# Tuning a nanobody against a UPF0033 domain

The target is a UPF0033 domain-containing protein from Rhodospirillales, possibly just one domain of it.

Target sequence: MTIEKKHFLDITADVCPMTFVKTRLLIEKMSSGENAEIRLVGAEPIENVPASVRELGHTVLKIEPEEQDSKSGDNIVHLLTIHKN

Starting nanobody: QVQLVESGGGSVQAGGSLRLSCAASGSTDSIDFMGWFRQAPGKEREGVAALLIGSGFKYYANSVKGRFTVSLDNAKNTVYLQMNSLKPEDTALYYCAALSFEEFSGYSGNDLNYWGQGTQVTVSA

Modelled complex:
């Protein structure tokens, strides 16, 4: 089994436009065929960052809660996995 | 380190134009991003326009799309913001910012590494 190189970006402390800017910078430094994981939180980044990845011509492999545990109404951190085409 | 100096602010009537400049000096080789932010009295600072140095990709806030243009002169290490069709709501202190993007690893915080002093833009009705 060949393991593809994997990148990681944590934007849970960022707000627009820095969530998008940092995601774009990450993709620009990746090579075709590489994957990345991106930690993000908040309704707007959870919807818009994956949409931006697709608009750039790359693939969203999955986006899912990092952990399903809270009953306090806290924002749920998500892990977004992308593939650079 | 990197120093950023803004210029080109001033007062204009609505519908007018201004061009802001941000000259970068010092250790500029590692800068990946340059951008413009603004802050009006009593409001939080907001991103206006950005340019990713390697690709030339440009971002604009929805409120300025079609009116503002960001550009770069690599020979002078200077980023510009051309502001056309100015409105009173564009009145703010405008800041230049730059970011060096580290290796492919986790990033946290609002890491704009360098900020300029700001230049005032005032648009009267």
């Amino acid at each position: 089994m060949t393991i593809e190189k994997k990148h990681f970006l944590d934007i849970t402390a960022d707000v627009c436009p820095m969530t998008f800017v940092k995601t774009r910078l990450l993709i620009e430094k990746m090579s075709s065929g590489e994957n990345a994981e991106i930690r993000l939180v908040g309704a707007e980044p959870i919807e818009n960052v994956p949409a931006s990845v697709r608009e750039l011509g790359h693939t969203v492999l999955k986006i899912e809660p990092e952990e399903q545990d809270s009953k306090s109404g806290d924002n749920i951190v998500h892990l977004l996995t992308i593939h650079k085409n | 380190q990197v120093q950023l100096v803004e210029s080109g602010g001033g007062s204009v009537q609505a519908g007018g134009s201004l061009r802001l400049s941000c000259a970068a000096s010092g250790s500029t080789d590692s800068i990946d991003f340059m951008g413009w932010f603004r802050q009006a009295p009593g409001k939080e600072r907001e991103g206006v326009a950005a340019l990713l140095i390697g690709s030339g990709f440009k971002y604009y806030a929805n409120s300025v799309k079609g009116r503002f243009t960001v550009s770069l002169d690599n020979a002078k290490n200077t980023v510009y913001l051309q502001m056309n069709s100015l409105k009173p709501e564009d009145t703010a202190l405008y800041y230049c910012a730059a970011l060096s993007f580290e290796e492919f690893s986790g990033y946290s915080g609002n890491d704009l590494n360098y900020w300029g002093q700001g230049t005032q833009v005032t648009v009267s009705a």

The site centres on a target helix carrying hydrophobic M18, F20, V21, L25 and L26 alongside charged K22, R24, E28 and K29, with a strand, H7 to L9, nearby. Numbering is sequential along each chain, not by an antibody scheme. All structures and binding effects here are computer predictions, not laboratory measurements.

Initially, binder F33, F37, L52, F57, Y59, F101 and L112 rest against the helix, while binder D32 and S55 pair with target K29 and E28. Each round mutates the best design so far, called the parent.

## Round 1

What do F104Y, G106S and G109T do in CDR3?

Result: The trio is predicted to be neutral, so the parent stays. Binder F104 only grazes the target, and tyrosine makes no lasting contact. Position 106 swaps a faint touch on target F8 for one on K6, and 109 stays unengaged. Little was apparently at stake.

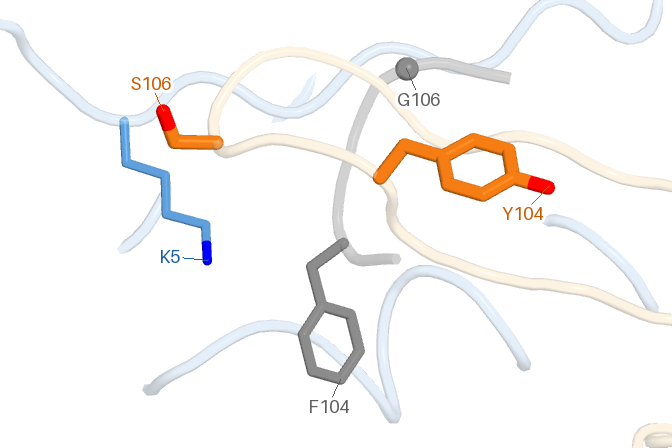
F104Y and G106S near target K5, with the old binder overlaid on the new pose; old side chains are gray, new ones orange and target residues blue. Throughout, dashed lines are the polar contacts of just the one model drawn; the text counts only contacts that most of the models share.

## Round 2

How does L52R in CDR2 fare with F104T in CDR3?

Result: The prediction is deleterious, and no reliable pose emerges. Binder L52 lay against target R24 and L25, whereas F104 was peripheral. An arginine beside target R24 could be repelled, though neither mutation is tested alone.

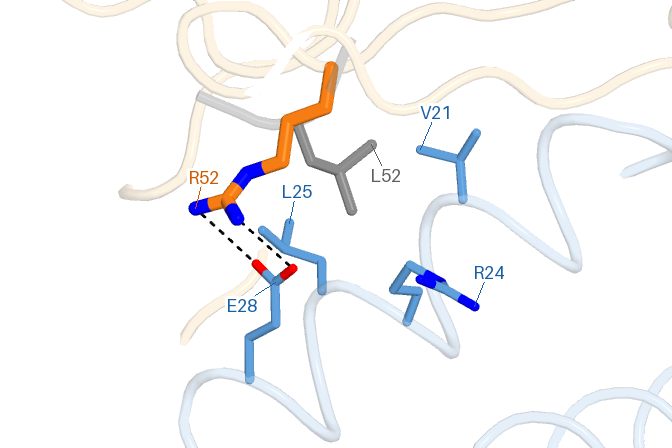
L52R with target V21, R24, L25 and E28.

## Round 3

What follows from S55Y and Y59M in CDR2, plus F104L?

Result: This set is predicted to be deleterious. In the parent, binder S55 hydrogen-bonds to target E28 and binder Y59 rests on target P17. Both contacts may suffer, but the mutant cannot be placed with confidence.

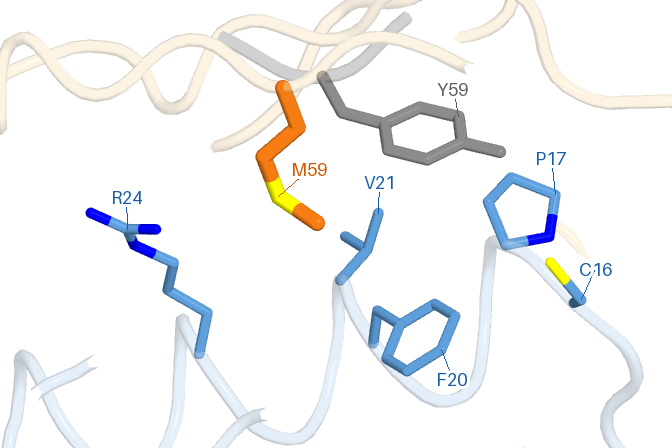
Y59M with target C16, P17, F20, V21 and R24.

## Round 4

Do D32E in CDR1 and G106E and Y107K in CDR3 matter?

Result: Their predicted effect is neutral, leaving the parent in place. Binder E32 keeps aspartate's contact with target L25 and its salt bridge to K29, so either acid seems to serve. The new CDR3 charges find no partner. Binder Y59 gains target F20, while binder F101 loses target L26.

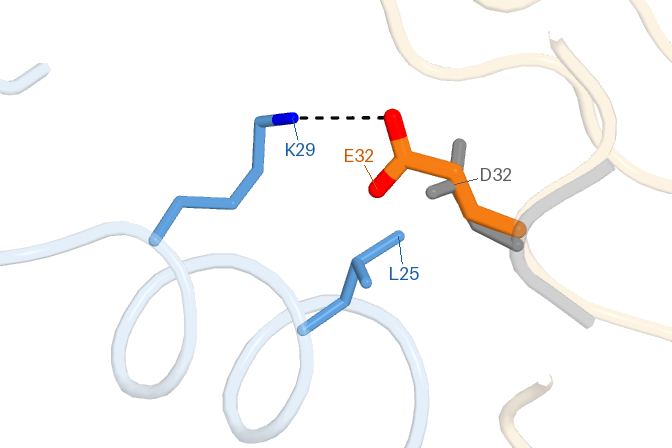
D32E with target L25 and K29.

## Round 5

What happens with F33M, F57E and E103L, one in each CDR?

Result: Together they are predicted to be strongly beneficial, and this design becomes the parent. Binder residue 33 moves its contact from target V21 to M18. Binder E57 gives up phenylalanine's contact with target F20 but adds a salt bridge to R24, and binder Y59 takes over F20.

Binder L103 settles against target H7 and K29, where glutamate had no stable contact. Leucine plausibly suits the ring of histidine and the hydrocarbon stem of lysine. The credit cannot be divided among the three.

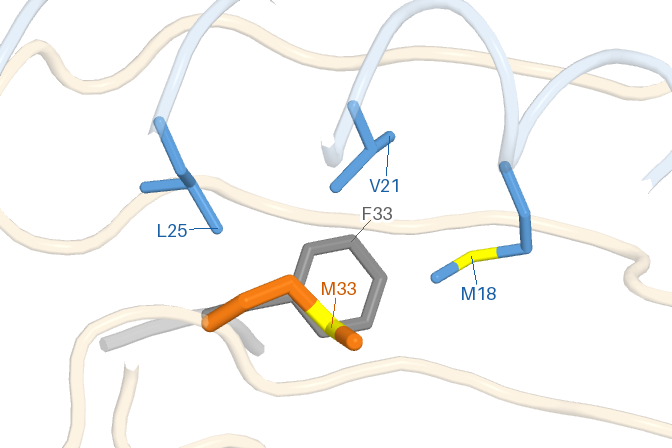
F33M with target M18, V21 and L25.

## Round 6

How does CDR3 respond to L103R, Y107F and S108P?

Result: The model predicts a strongly deleterious effect. Binder R103 loses leucine's hold on target H7 and K29, perhaps repelled by the lysine. Position 107 loses its light touch on target F8 and D10. Binder P108 now meets those residues and binder L99 reaches target K22, apparently without compensating.

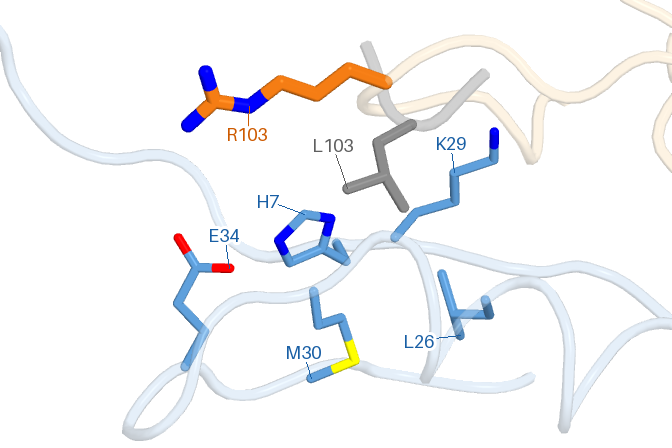
L103R with target H7, L26, K29, M30 and E34.

## Round 7

What about F101L, Y107R and N110T, all in CDR3?

Result: These are predicted to be deleterious. Binder F101 spans target L9, L25, L26 and K29; the smaller leucine keeps only L25 and a backbone hydrogen bond to K29. That lost coverage may outweigh binder R107 leaning on target F8. Position 110 drops its faint contact with target K22, and binder E57 ends up near the like-charged target E28.

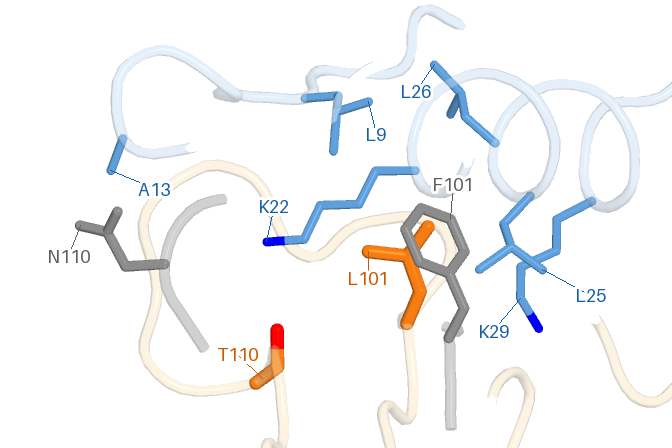
F101L and N110T with target L9, A13, K22, L25, L26 and K29.

## Round 8

What comes of L99M, L103Y and G109D in CDR3?

Result: A strongly deleterious change is predicted, despite new contacts. Binder M99 reaches target K22, and binder Y103 keeps target H7 and K29 while hydrogen-bonding to the K29 backbone. Binder D109, however, sits near target D10, and repulsion between these acids may contribute.

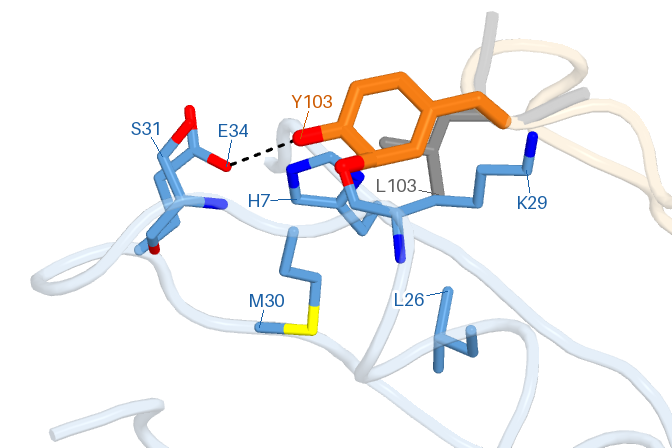
L103Y with target H7, L26, K29, M30, S31 and E34.

## Round 9

How do L52M, L103V and F104Q compare with the parent?

Result: They are predicted to be strongly deleterious. Binder M52 still meets target R24 and L25, and binder V103 still meets target H7 and K29. Binder Q104 loses phenylalanine's contact with target K5. These contacts hardly explain so large a drop, though keeping the same neighbours need not mean fitting them equally well.

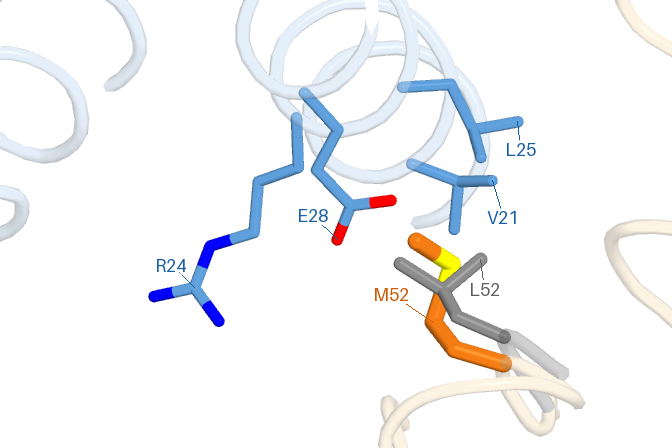
L52M with target V21, R24, L25 and E28.

## Round 10

What if D32Q, Y59M and L103D arrive together?

Result: The combination is strongly deleterious in the prediction, with no dependable pose. It removes the binder charge paired with target K29, the ring lying on target F20 and V21, and the leucine against target H7 and K29. Any of these could matter.

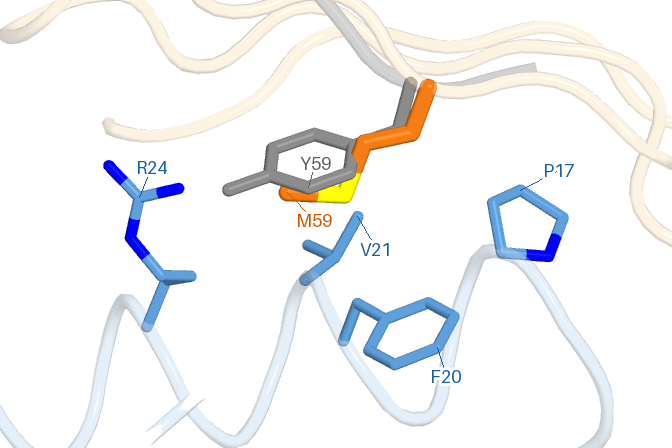
Y59M with target P17, F20, V21 and R24.

## Round 11

What is the effect of L99V and D111N in CDR3?

Result: The pair is predicted to be strongly deleterious. Binder V99 brushes target K22 and L25, where leucine brushed L25. Uncharged binder N111 loses aspartate's slight contact with target K22. The pose shifts and binder E57 stops resting on target R24, suggesting that marginal residues can help position the binder.

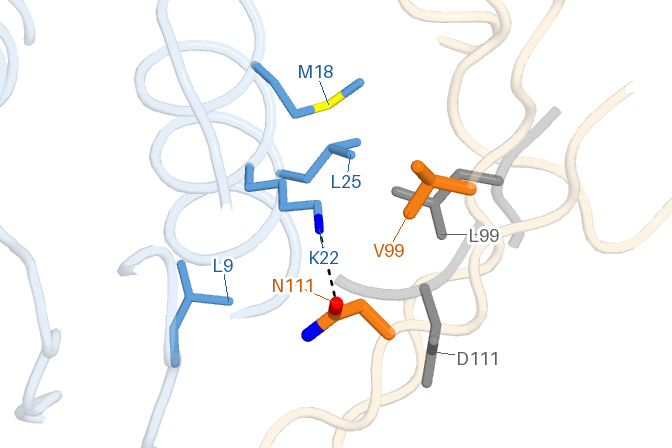
L99V and D111N with target L9, M18, K22 and L25.

## Round 12

Where do L99I and F104Y lead?

Result: The predicted outcome is strongly deleterious. Binder I99 lies against target K22, while binder Y104 loses the contact with target K5. F104Y belonged to a neutral set in round 1, which casts suspicion on L99I, but that parent was different.

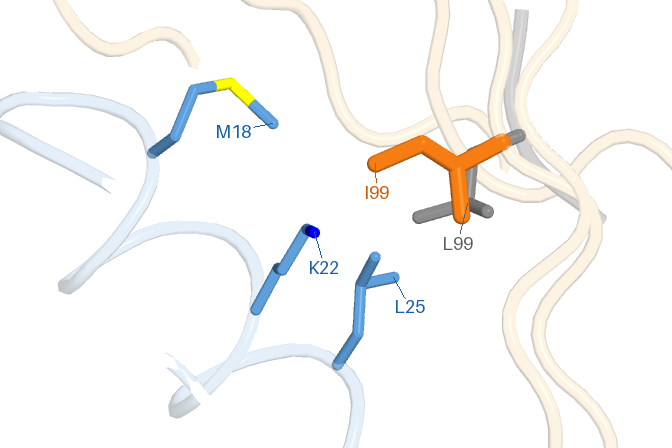
L99I with target M18, K22 and L25.

## Round 13

How does CDR2 take L52W, S55R and Y59F?

Result: They are predicted to be strongly deleterious, and the pose is uncertain. Tryptophan might crowd target R24 and L25, where binder L52 sat. Binder R55 brings positive charge to a position that grazed target R24, and binder F59 lacks tyrosine's hydroxyl. The cause remains unresolved.

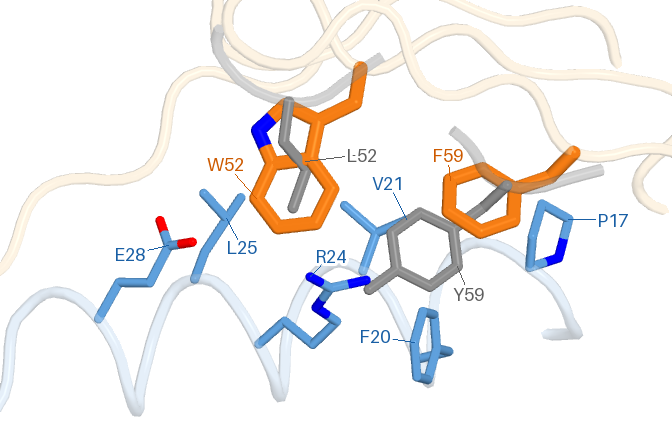
Y59F and L52W with target P17, F20, V21, R24, L25 and E28.

## Round 14

What do G54R in CDR2 and N113M in CDR3 bring?

Result: This pair is predicted to be beneficial and is carried forward. Binder G54 scarcely reached target E28, but arginine forms a salt bridge with it, despite the nearby positive target K29. Binder F101 gains a backbone hydrogen bond to K29, while binder D32 comes near the like-charged E28. Position 113 stays unengaged, making the bridge the likelier explanation.

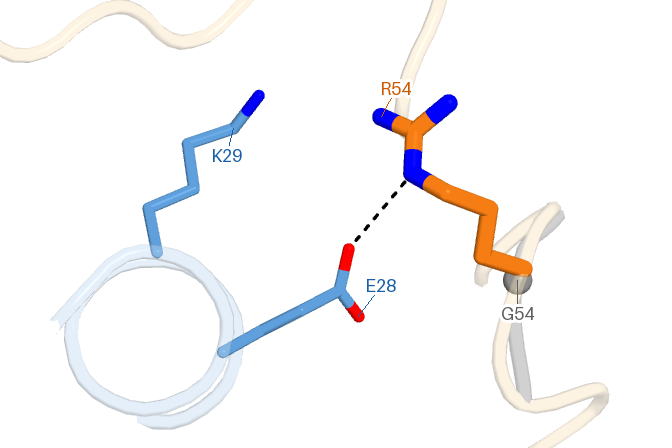
G54R with target E28 and K29.

## Round 15

What happens when CDR2 receives R54L and Y59I?

Result: A deleterious effect is predicted, so the parent stands. Binder L54 cannot form the salt bridge and only skims target E28. Binder I59 contacts target P17 and V21, where tyrosine covered F20, V21 and R24. Binder F101 gains target K22 but loses its hydrogen bond to K29. Either mutation could be responsible.

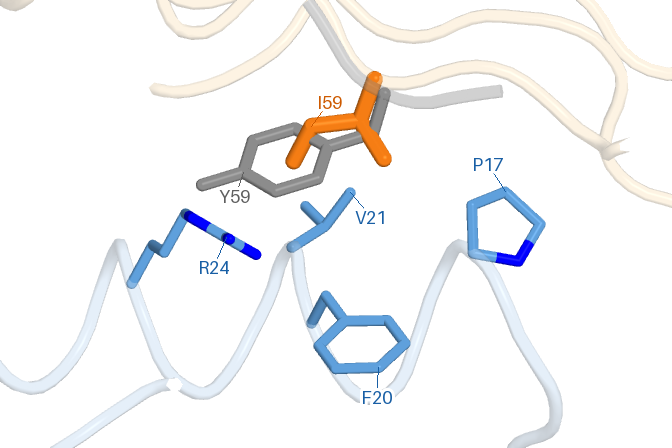
Y59I with target P17, F20, V21 and R24.

## Round 16

How do Y107G, G109V and D111E play out in CDR3?

Result: The set is predicted to be beneficial and is kept. Binder G107 preserves the parent's backbone hydrogen bond with target F8, which needs no side chain. Binder V109 trades a similar bond for hydrophobic contact with target L9. The longer binder E111 retains the salt bridge to target K22 and also lies along it. Binder F101 shifts its side-chain contact from target K29 to K22. Closer packing plausibly explains the gain.

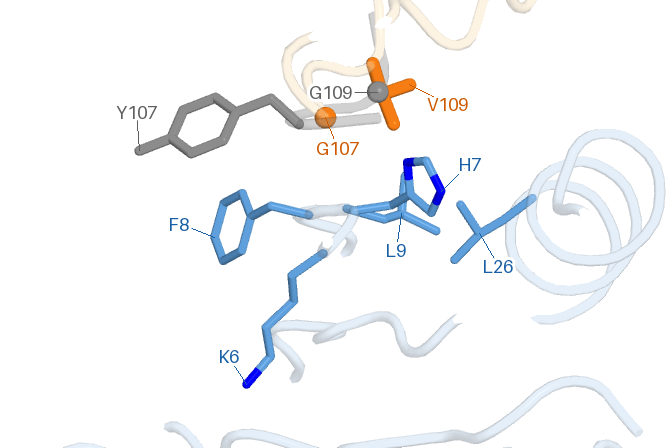
Y107G and G109V with target K6, H7, F8, L9 and L26.

## What this target wants

The best design combines rounds 5, 14 and 16. It is predicted to bind far better than the start, with a confidently modelled interface.

Final nanobody: QVQLVESGGGSVQAGGSLRLSCAASGSTDSIDMMGWFRQAPGKEREGVAALLIRSGEKYYANSVKGRFTVSLDNAKNTVYLQMNSLKPEDTALYYCAALSFELFSGGSVNELMYWGQGTQVTVSA

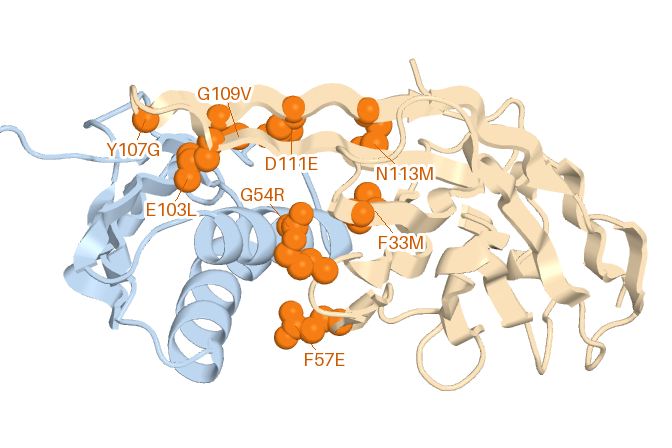
The final complex, target pale blue and binder pale orange, with side chains that differ from the start as orange spheres.

The predictions favor hydrophobic cover along the helix: binder M33 and framework F37 on target M18, L52 on target R24 and L25, Y59 on target F20, V21 and R24, and F101 on target L9, K22, L25 and L26. Binder L103 extends this cover to target H7 and M30, while V109 and the backbone at 107 engage the target strand.

Around that core they favor complementary charges: a binder acid at 32 for target K29, binder R54 for target E28, binder E57 for target R24, and binder E111 for target K22.

They argue against shrinking binder F101, placing an acid near target D10, or replacing binder L52, Y59, L99 or L103, even with similar residues. Every set containing such a change is predicted to be deleterious, though always with other mutations present.